# Fitting an antibody to a metal-dependent hydrolase

The target is a metal-dependent hydrolase from Desulfobacteraceae, possibly just one domain: MQKRWGSLSDKGTVTLNTDLIGAPKECIEYVIMHELCHLKYNDHSPDFYKYLDSVIPGWERIKHKL

The starting binder is an antibody Fv: VH: QVQLVQSGAEVKKPGSSVKVSCKASGGTDNFRFFSWVRQAPGQGLEWMGWILPRIDVTNYAQKFQGRVIITADESSNTAYMELNSLKSEDTAVYYCAKLMKDIDITTTIEVHFIIDIWGQGTMVTVSS VL: DIVLTQTPLSLPVSLGDQASISCRSSQSLDDSDGDSLLHWYLQKPGQSPKLLIYKASNRASGVPDRFSGSGSGTDFTLKISRVEAEDLGVYFCSQVYSPLITTFGAGTKLELK

Co-folded model of the target and the binder:
């Protein structure tokens, strides 16, 4: 079961899981950018992951540090 | 230390188009939105839209949907705003502005984006 | 849609006066961290707007301490303890809501009597 690290709120914010407090900067920035990508794709379809790979190359390595 | 430099003033006829450029210099950040805001003479600030070049996503204010095109060239760190079908009420100063990320990861669980840096403005005059 | 209502629209002052500018939001601007997501900008005559106060009460870099912001929820105030000539101009409140839509108040012109 994958842990939810963030969400995009109605108030124009990215809400982060409190477990990210103290995480490496690149991991936090990955989570923020992942949530902003939902401005284009609002699910986790294959199209979303294809898009994510195009805009954050190597995101899987960063996700593993989470 | 981020600076936004815009292209020069323009005089346009009704029905034509204008394209304003905004070049950012200094620091880089993957979360650097370019926002466009205009101000008609003696009037307030009116948000037009933004682009986040890193992921190539745009959002336009409803009033300008269909007339405005915001683009960016990430390699030159330059954003562009094109406004079509110009009318006299489009006479305004057009500003680019940069949203910056505000977060304190030791104490907060919310990430906010705040307009911080503004370009010098570009006067566009629409007259026959 | 979030509407920001500023009062007054024009605020005549003498140099050295205290000034107070109000911004009221149609919806609460508080987030889950307890921050109030209301920002203030000053536009001096002939210049671009400049960030003055962010998240209701935080002064931006280089902003003198005679400027203070306060408020939460829907009601916000910007105060200038002693107005100087360089403070004249138009003050805008602003907020950002999803998907990063910016709205501005109509502005308050701080001008000499």
């Amino acid at each position: 079961m994958q842990k939810r690290w963030g969400s995009l709120s109605d108030k124009g914010t990215v809400t982060l899981n409190t477990d990210l407090i103290g995480a490496p900067k690149e991991c936090i920035e990955y989570v923020i950018m992942h949530e902003l990508c939902h401005l284009k794709y609002n699910d986790h379809s294959p199209d979303f992951y294809k898009y994510l790979d195009s805009v954050i190359p190597g995101w899987e390595r960063i996700k593993h540090k989470l | 230390q981020v600076q936004l430099v815009q292209s020069g003033a323009e005089v346009k006829k009704p029905g034509s188009s204008v394209k304003v450029s905004c070049k950012a210099s200094g620091g880089t950040d993957n979360f650097r939105f370019f926002s466009w805001v205009r101000q008609a003479p003696g009037q307030g600030l009116e948000w037009m839209g933004w682009i986040l070049p890193r992921i190539d996503v745009t959002n336009y204010a409803q009033k300008f949907q269909g007339r405005v095109i915001i683009t960016a060239d990430e390699s030159s760190n330059t954003a562009y705003m094109e406004l079509n079908s110009l009318k006299s009420e489009d006479t305004a100063v057009y500003y680019c502005a940069k949203l910056m990320k505000d977060i304190d990861i030791t104490t907060t669980i919310e990430v906010h984006f705040i307009i911080d840096i503004w370009g010098q403005g570009t006067m566009v005059t629409v007259s026959s | 849609d979030i509407v920001l209502t500023q009062t007054p629209l024009s605020l005549p002052v003498s140099l050295g006066d205290q000034a107070s500018i109000s911004c009221r939001s149609s919806q609460s601007l508080d987030d889950s961290d307890g921050d109030s997501l209301l920002h203030w900008y000053l536009q001096k005559p002939g210049q671009s707007p400049k960030l003055l106060i962010y998240k209701a009460s935080n002064r931006a870099s280089g902003v003198p301490d005679r400027f203070s912001g306060s408020g939460s929820g829907t009601d916000f105030t910007l105060k200038i303890s002693r107005v100087e000539a360089e403070d004249l101009g138009v003050y805008f409140c602003s907020q950002v809501y999803s998907p990063l839509i910016t709205t501005f108040g109509a502005g308050t012109k701080l001008e000499l009597k």

The site combines a strand and loop running from L8 to L16 with a helical face bearing I32, M33, L36 and L39. CDR-H3 pairs with the strand, CDR-H1 and CDR-H2 cover the helix, and the light chain meets the loop. H: and L: mark heavy and light residues, numbered sequentially along each chain; target residues have no prefix.

All structures and binding outcomes here come from a model, with nothing measured.

## CDR-L3 and its neighbors

Compared with the start, H:E110T, L:P99N and L:L100F produce much tighter predicted binding. Where leucine meets only G12, L:F100 also reaches L8, L36 and L39, plausibly bridging strand and helix, though no mutation is tested alone. H:T110 shifts from T15 to T13, and L:N99 still grazes L39. This becomes the parent sequence.

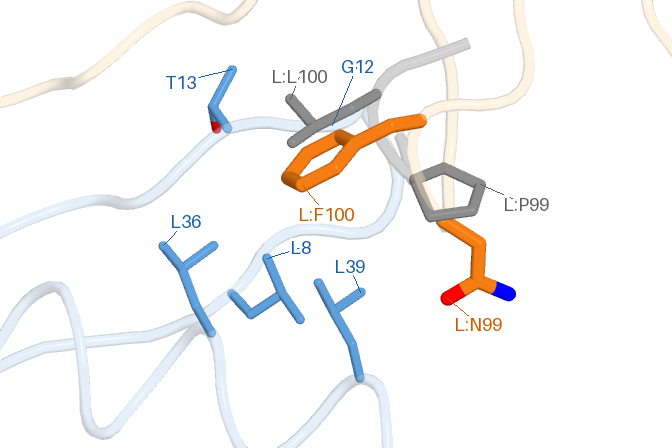
L:L100F and L:P99N near L8, G12, L36 and L39, with old side chains gray, new ones orange and target residues blue. Dashes in these pictures mark polar contacts in a single prediction; the text counts only contacts that most of the models share.

For H:I55L, H:H112Q and L:F100Y, the prediction is a large loss of affinity. H:L55 keeps isoleucine's contacts, but H:Q112 loosens on T13. L:Y100 hydrogen-bonds to the G12 backbone and loses L8, suggesting that a hydroxyl fits awkwardly here. The parent stays.

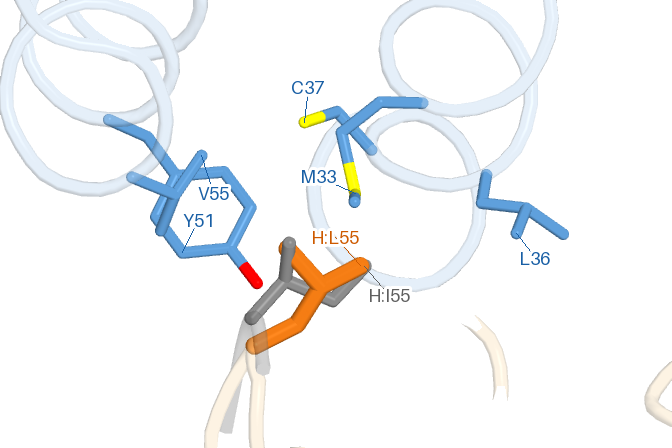
H:I55L beside M33, L36, C37, Y51 and V55.

According to the model, H:N30D, H:T110E and L:V96L likely diminish binding. H:D30 leaves M33, perhaps repelled by nearby E29, while H:E110 still meets T13 and L:L96 still grazes K11. New hydrogen bonds to T13 form elsewhere, but L:F100 loses L8.

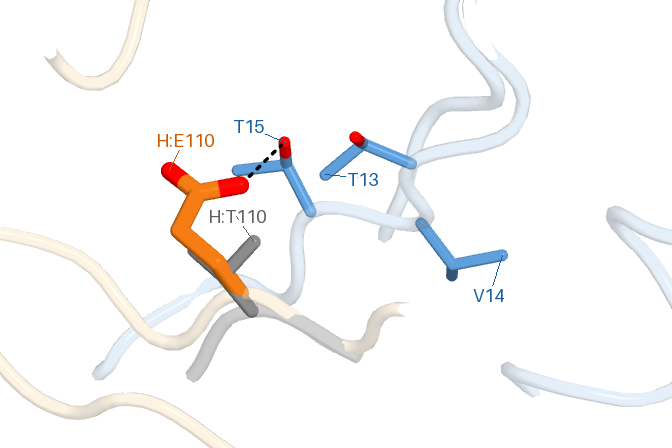
H:T110E beside T13, V14 and T15.

The variant with H:F113H, L:S28Q and L:F100D is predicted to be strongly affinity-reducing. The model cannot place it reliably. Aspartate would put a charge among the leucines that L:F100 covers, probably a costly exchange.

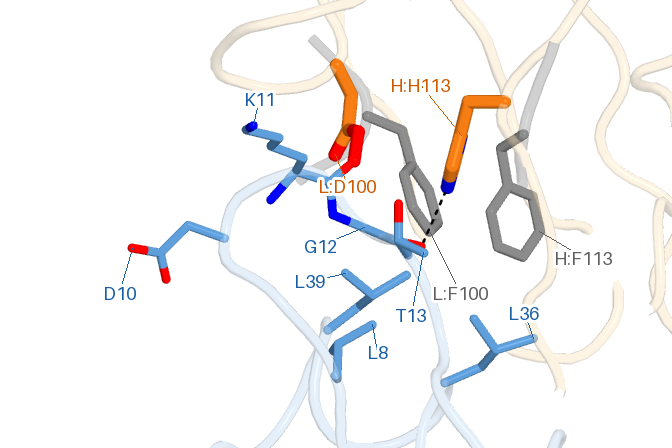
L:F100D and H:F113H with L8, G12, L36 and L39.

Next come H:F33M, H:T108A and L:F100W, and predicted binding declines sharply. H:M33 loses a faint touch on L36, and H:A108 only skims the strand. L:W100 keeps phenylalanine's partners and adds D10, T13 and a hydrogen bond to the S9 backbone, while L:S28 and L:S98 lose loop contacts. A larger footprint need not mean a better fit.

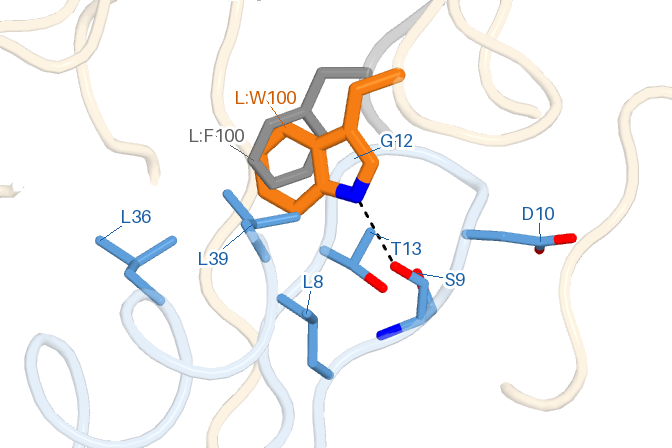
L:F100W among L8, S9, D10, G12, L36 and L39.

## CDR-H3 and the strand region

Together, H:N30Q, H:F31L, H:R54I and H:V111H are very harmful to predicted binding. No dependable pose emerges. In the parent, the first three positions all touch M33, while H:V111 pairs with the V14 backbone and rests on I32, a spot that may be too snug and greasy for histidine.

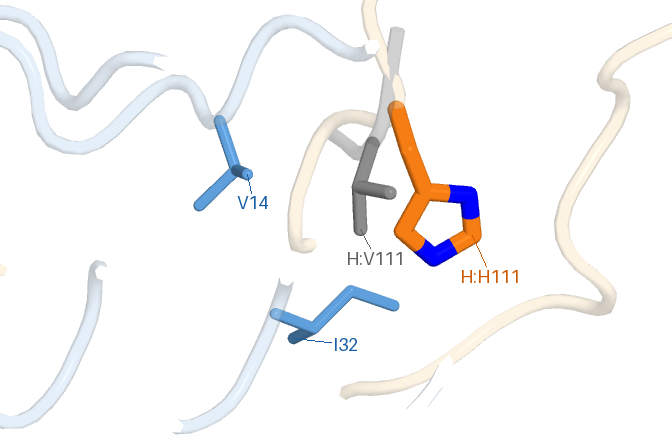
H:V111H with V14 and I32.

Against the parent, H:I105W, H:T110L and H:V111S give much looser predicted binding. The pose is again uncertain. H:I105 has no steady contact to lose, whereas serine at H:111 would give up valine's nonpolar packing and some of its preference for strand geometry.

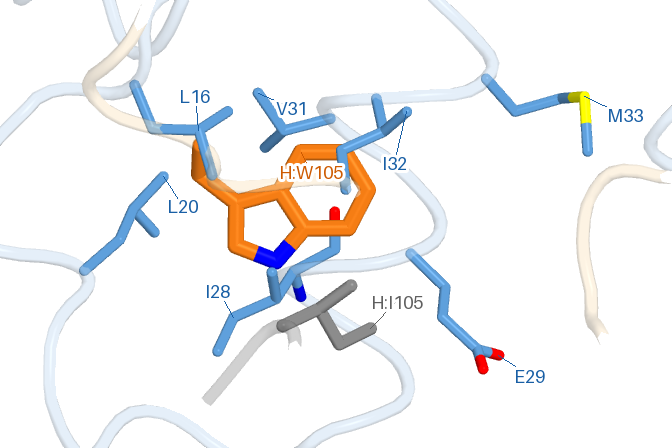
H:I105W near L20, I28 and I32, with the variant laid onto the parent's pose.

With H:F113L, L:D30N, L:Y97S and L:S98D, the expected result is a large loss of affinity. No trustworthy complex forms. Of the replaced residues, only L:S98 is firmly engaged, pairing with the D10 backbone, so the contacts do not reveal the cause.

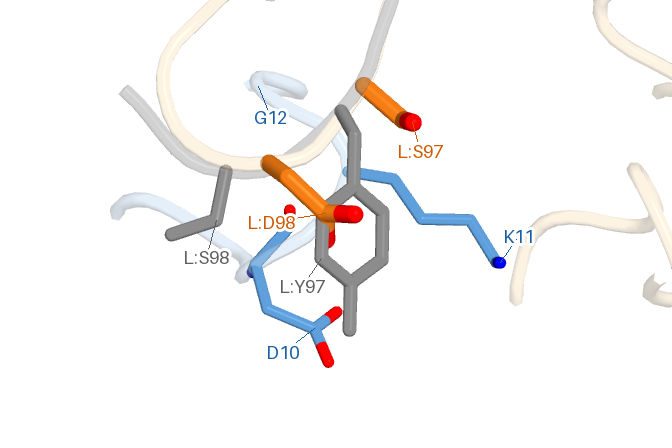
L:S98D and L:Y97S with D10, K11 and G12.

The model suggests that H:D56E, H:I105R and L:S28P weaken binding. H:E56 trades a glancing contact with K40 for one with V55, and L:P28 keeps the backbone hydrogen bond to K11. H:R105 brings a charge toward nonpolar I21 and I28, a possible mismatch.

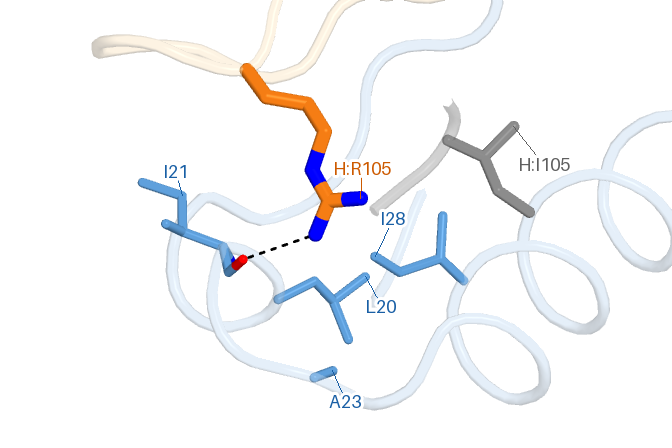
H:I105R near I21 and I28, with the parent laid onto the variant's pose.

The combination of H:T110Y, L:S28A, L:S98G and L:F100M is classed as affinity-reducing in prediction. H:Y110 adds T15, but L:A28 leaves K11 and L:G98 keeps only its backbone bond to D10. L:M100 touches just G12, apparently undoing the bridge to the helix.

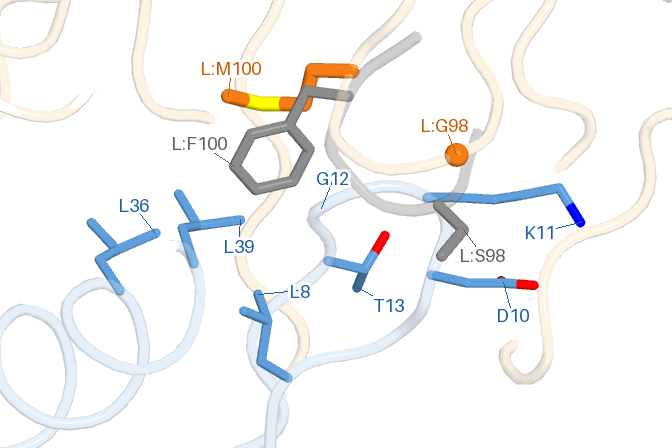
L:F100M and L:S98G near L8, D10, G12, L36 and L39.

## The helical face and adjoining loops

Introducing H:I55L, H:V57I, L:Y97L and L:S98E improves predicted binding. H:L55 again keeps its contacts, so it is probably not what sank the earlier variant. H:I57 moves from K40 to L39, and neighboring H:D56 gains a salt bridge to K40, a plausible benefit. L:L97 only brushes the loop, and L:E98 stays paired with D10 despite their like charges. This is the new parent sequence.

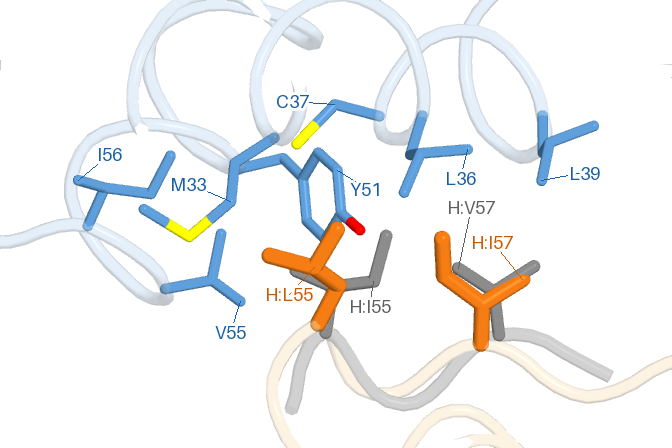
H:I55L and H:V57I beside M33, L36, C37, L39 and Y51.

For modelled binding, H:T108V, H:F113L and L:D31Y are very harmful. H:V108 remains peripheral, and L:Y31 swaps a hydrogen bond to T13 for one to T15 while packing on S9 and T13. The smaller H:L113 loses L36, possibly leaving a gap.

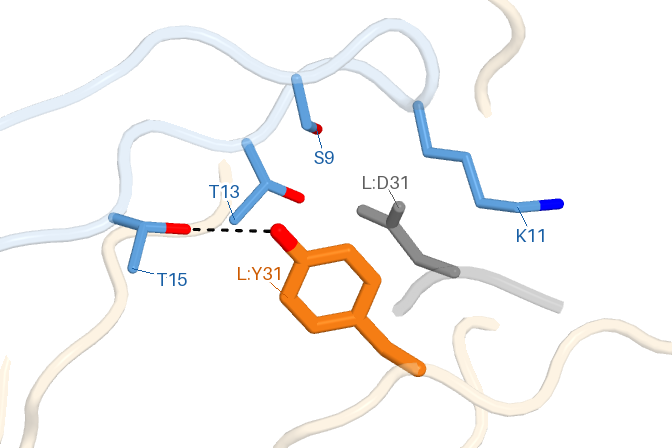
L:D31Y near S9, K11, T13 and T15.

Relative to the parent, H:F31Y, H:I109Y, L:L29S and L:F100W loosen predicted binding. The new aromatics keep the old contacts, with H:Y31 adding a hydrogen bond to E29 and L:W100 reaching K11; L:S29 stays marginal. However, H:W50 leaves L39 and L:E98 loses its backbone bond to D10, hinting that the extra bulk displaces neighbors.

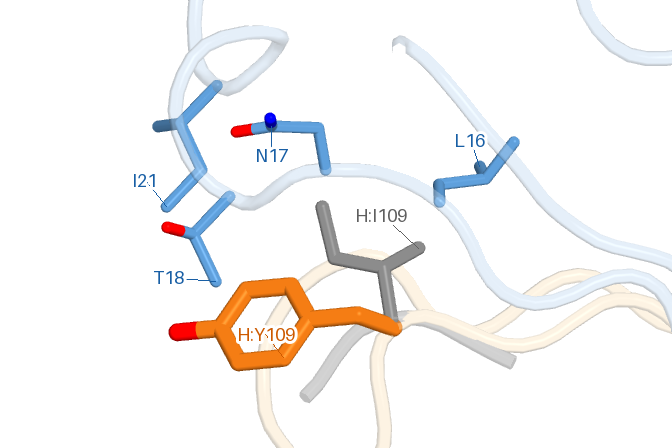
H:I109Y beside L16, N17, T18 and I21.

For H:K101P, H:F113L and L:D30N, the forecast is a steep loss of affinity. H:P101 gives up a light touch on E29, L:N30 still grazes K11, and H:D56 loses its K40 salt bridge. H:L113 does reach L36 here, so that contact alone cannot explain why leucine keeps appearing in poor variants.

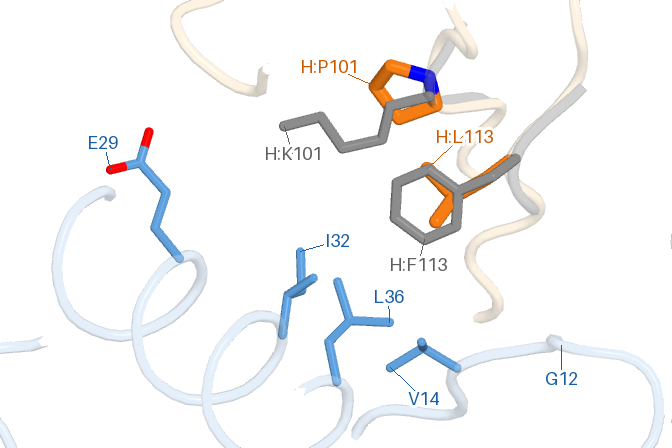
H:F113L and H:K101P with V14, E29, I32 and L36.

By the model's account, H:F31L, H:L55E and H:V111H likely weaken binding greatly. The binder finds no convincing placement. Glutamate would bring a charge into the nonpolar patch of M33, L36, C37 and V55, while the other mutations alter both residues that pack against I32.

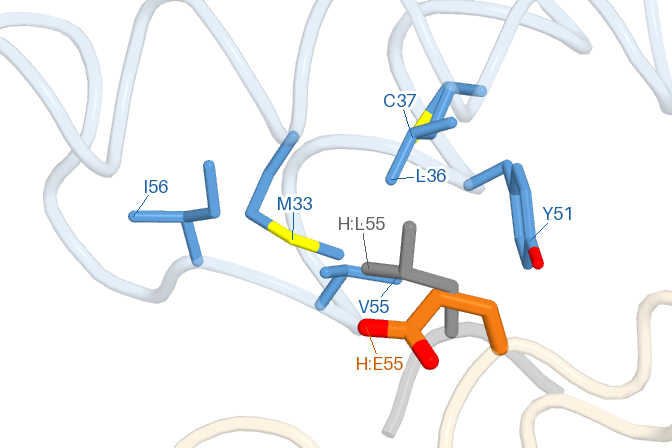
H:L55E with M33, L36, C37, Y51 and V55.

The variant carrying H:L52I, H:I57L and L:L37T comes out as affinity-enhancing in prediction. H:I52 still grazes L36, and L:T37 still meets K11. H:L57 extends from L39 to K40 and Y51, and L:F100 regains L8. Better packing may outweigh the hydrogen bonds lost to E29 and V55. This variant becomes the parent sequence.

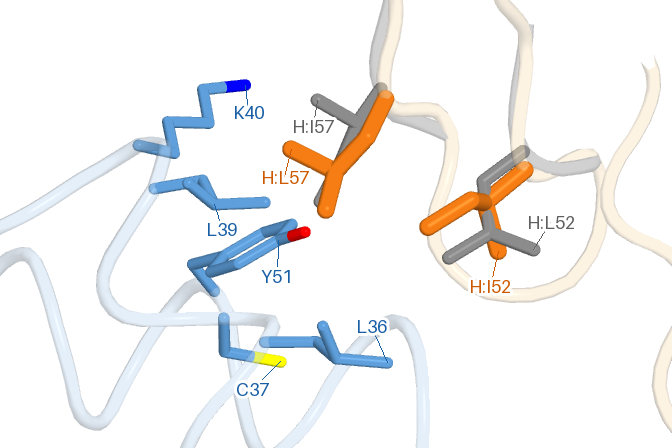
H:I57L and H:L52I near L36, L39, K40 and Y51.

With L:L29Y, L:D31P and L:F100W, predicted binding declines. Both CDR-L1 positions let go of K11, and L:W100 loses L8. Heavy-chain contacts with C37, T13 and L36 also fade, suggesting a disturbance across the interface.

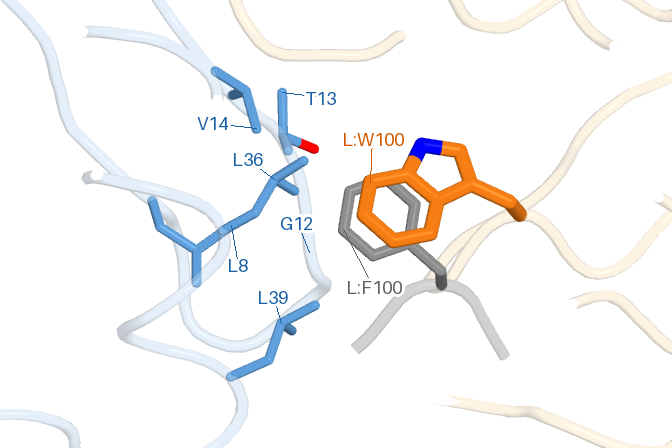
L:F100W near L8, G12, L36 and L39.

## What this target wants

The best design carries H:L52I, H:I55L, H:V57L, H:E110T, L:L37T, L:Y97L, L:S98E, L:P99N and L:L100F. It has a confidently modelled interface and is predicted to bind far better than the start: VH: QVQLVQSGAEVKKPGSSVKVSCKASGGTDNFRFFSWVRQAPGQGLEWMGWIIPRLDLTNYAQKFQGRVIITADESSNTAYMELNSLKSEDTAVYYCAKLMKDIDITTTITVHFIIDIWGQGTMVTVSS VL: DIVLTQTPLSLPVSLGDQASISCRSSQSLDDSDGDSTLHWYLQKPGQSPKLLIYKASNRASGVPDRFSGSGSGTDFTLKISRVEAEDLGVYFCSQVLENFITTFGAGTKLELK

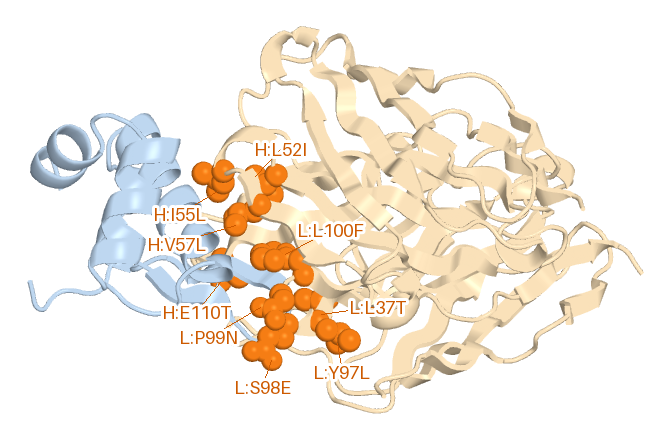
The final complex, with the target pale blue, the binder pale orange and side chains that differ from the start as orange spheres.

The predictions favor nonpolar cover for the helix: phenylalanine at H:31 and H:113, tryptophan at H:50, leucine or isoleucine at H:55, and leucine at H:57. Phenylalanine at L:100 links that face to L8 and G12; every variant replacing it falls behind, even with another aromatic.

Along the strand and loop, they favor backbone pairing from H:I109 to L16, H:V111 to V14, L:L97 to G12 and L:E98 to D10, with threonine at H:110 resting on T13. At the rim, H:K101 forms a salt bridge with E29.

Because mutations arrive in groups, individual preferences remain inferences. Still, the predictions argue against charges at H:55 or L:100, polar residues at H:111, and replacing H:F113. Extra bulk or hydrogen bonds appear to be a poor trade when they disturb the packing already in place.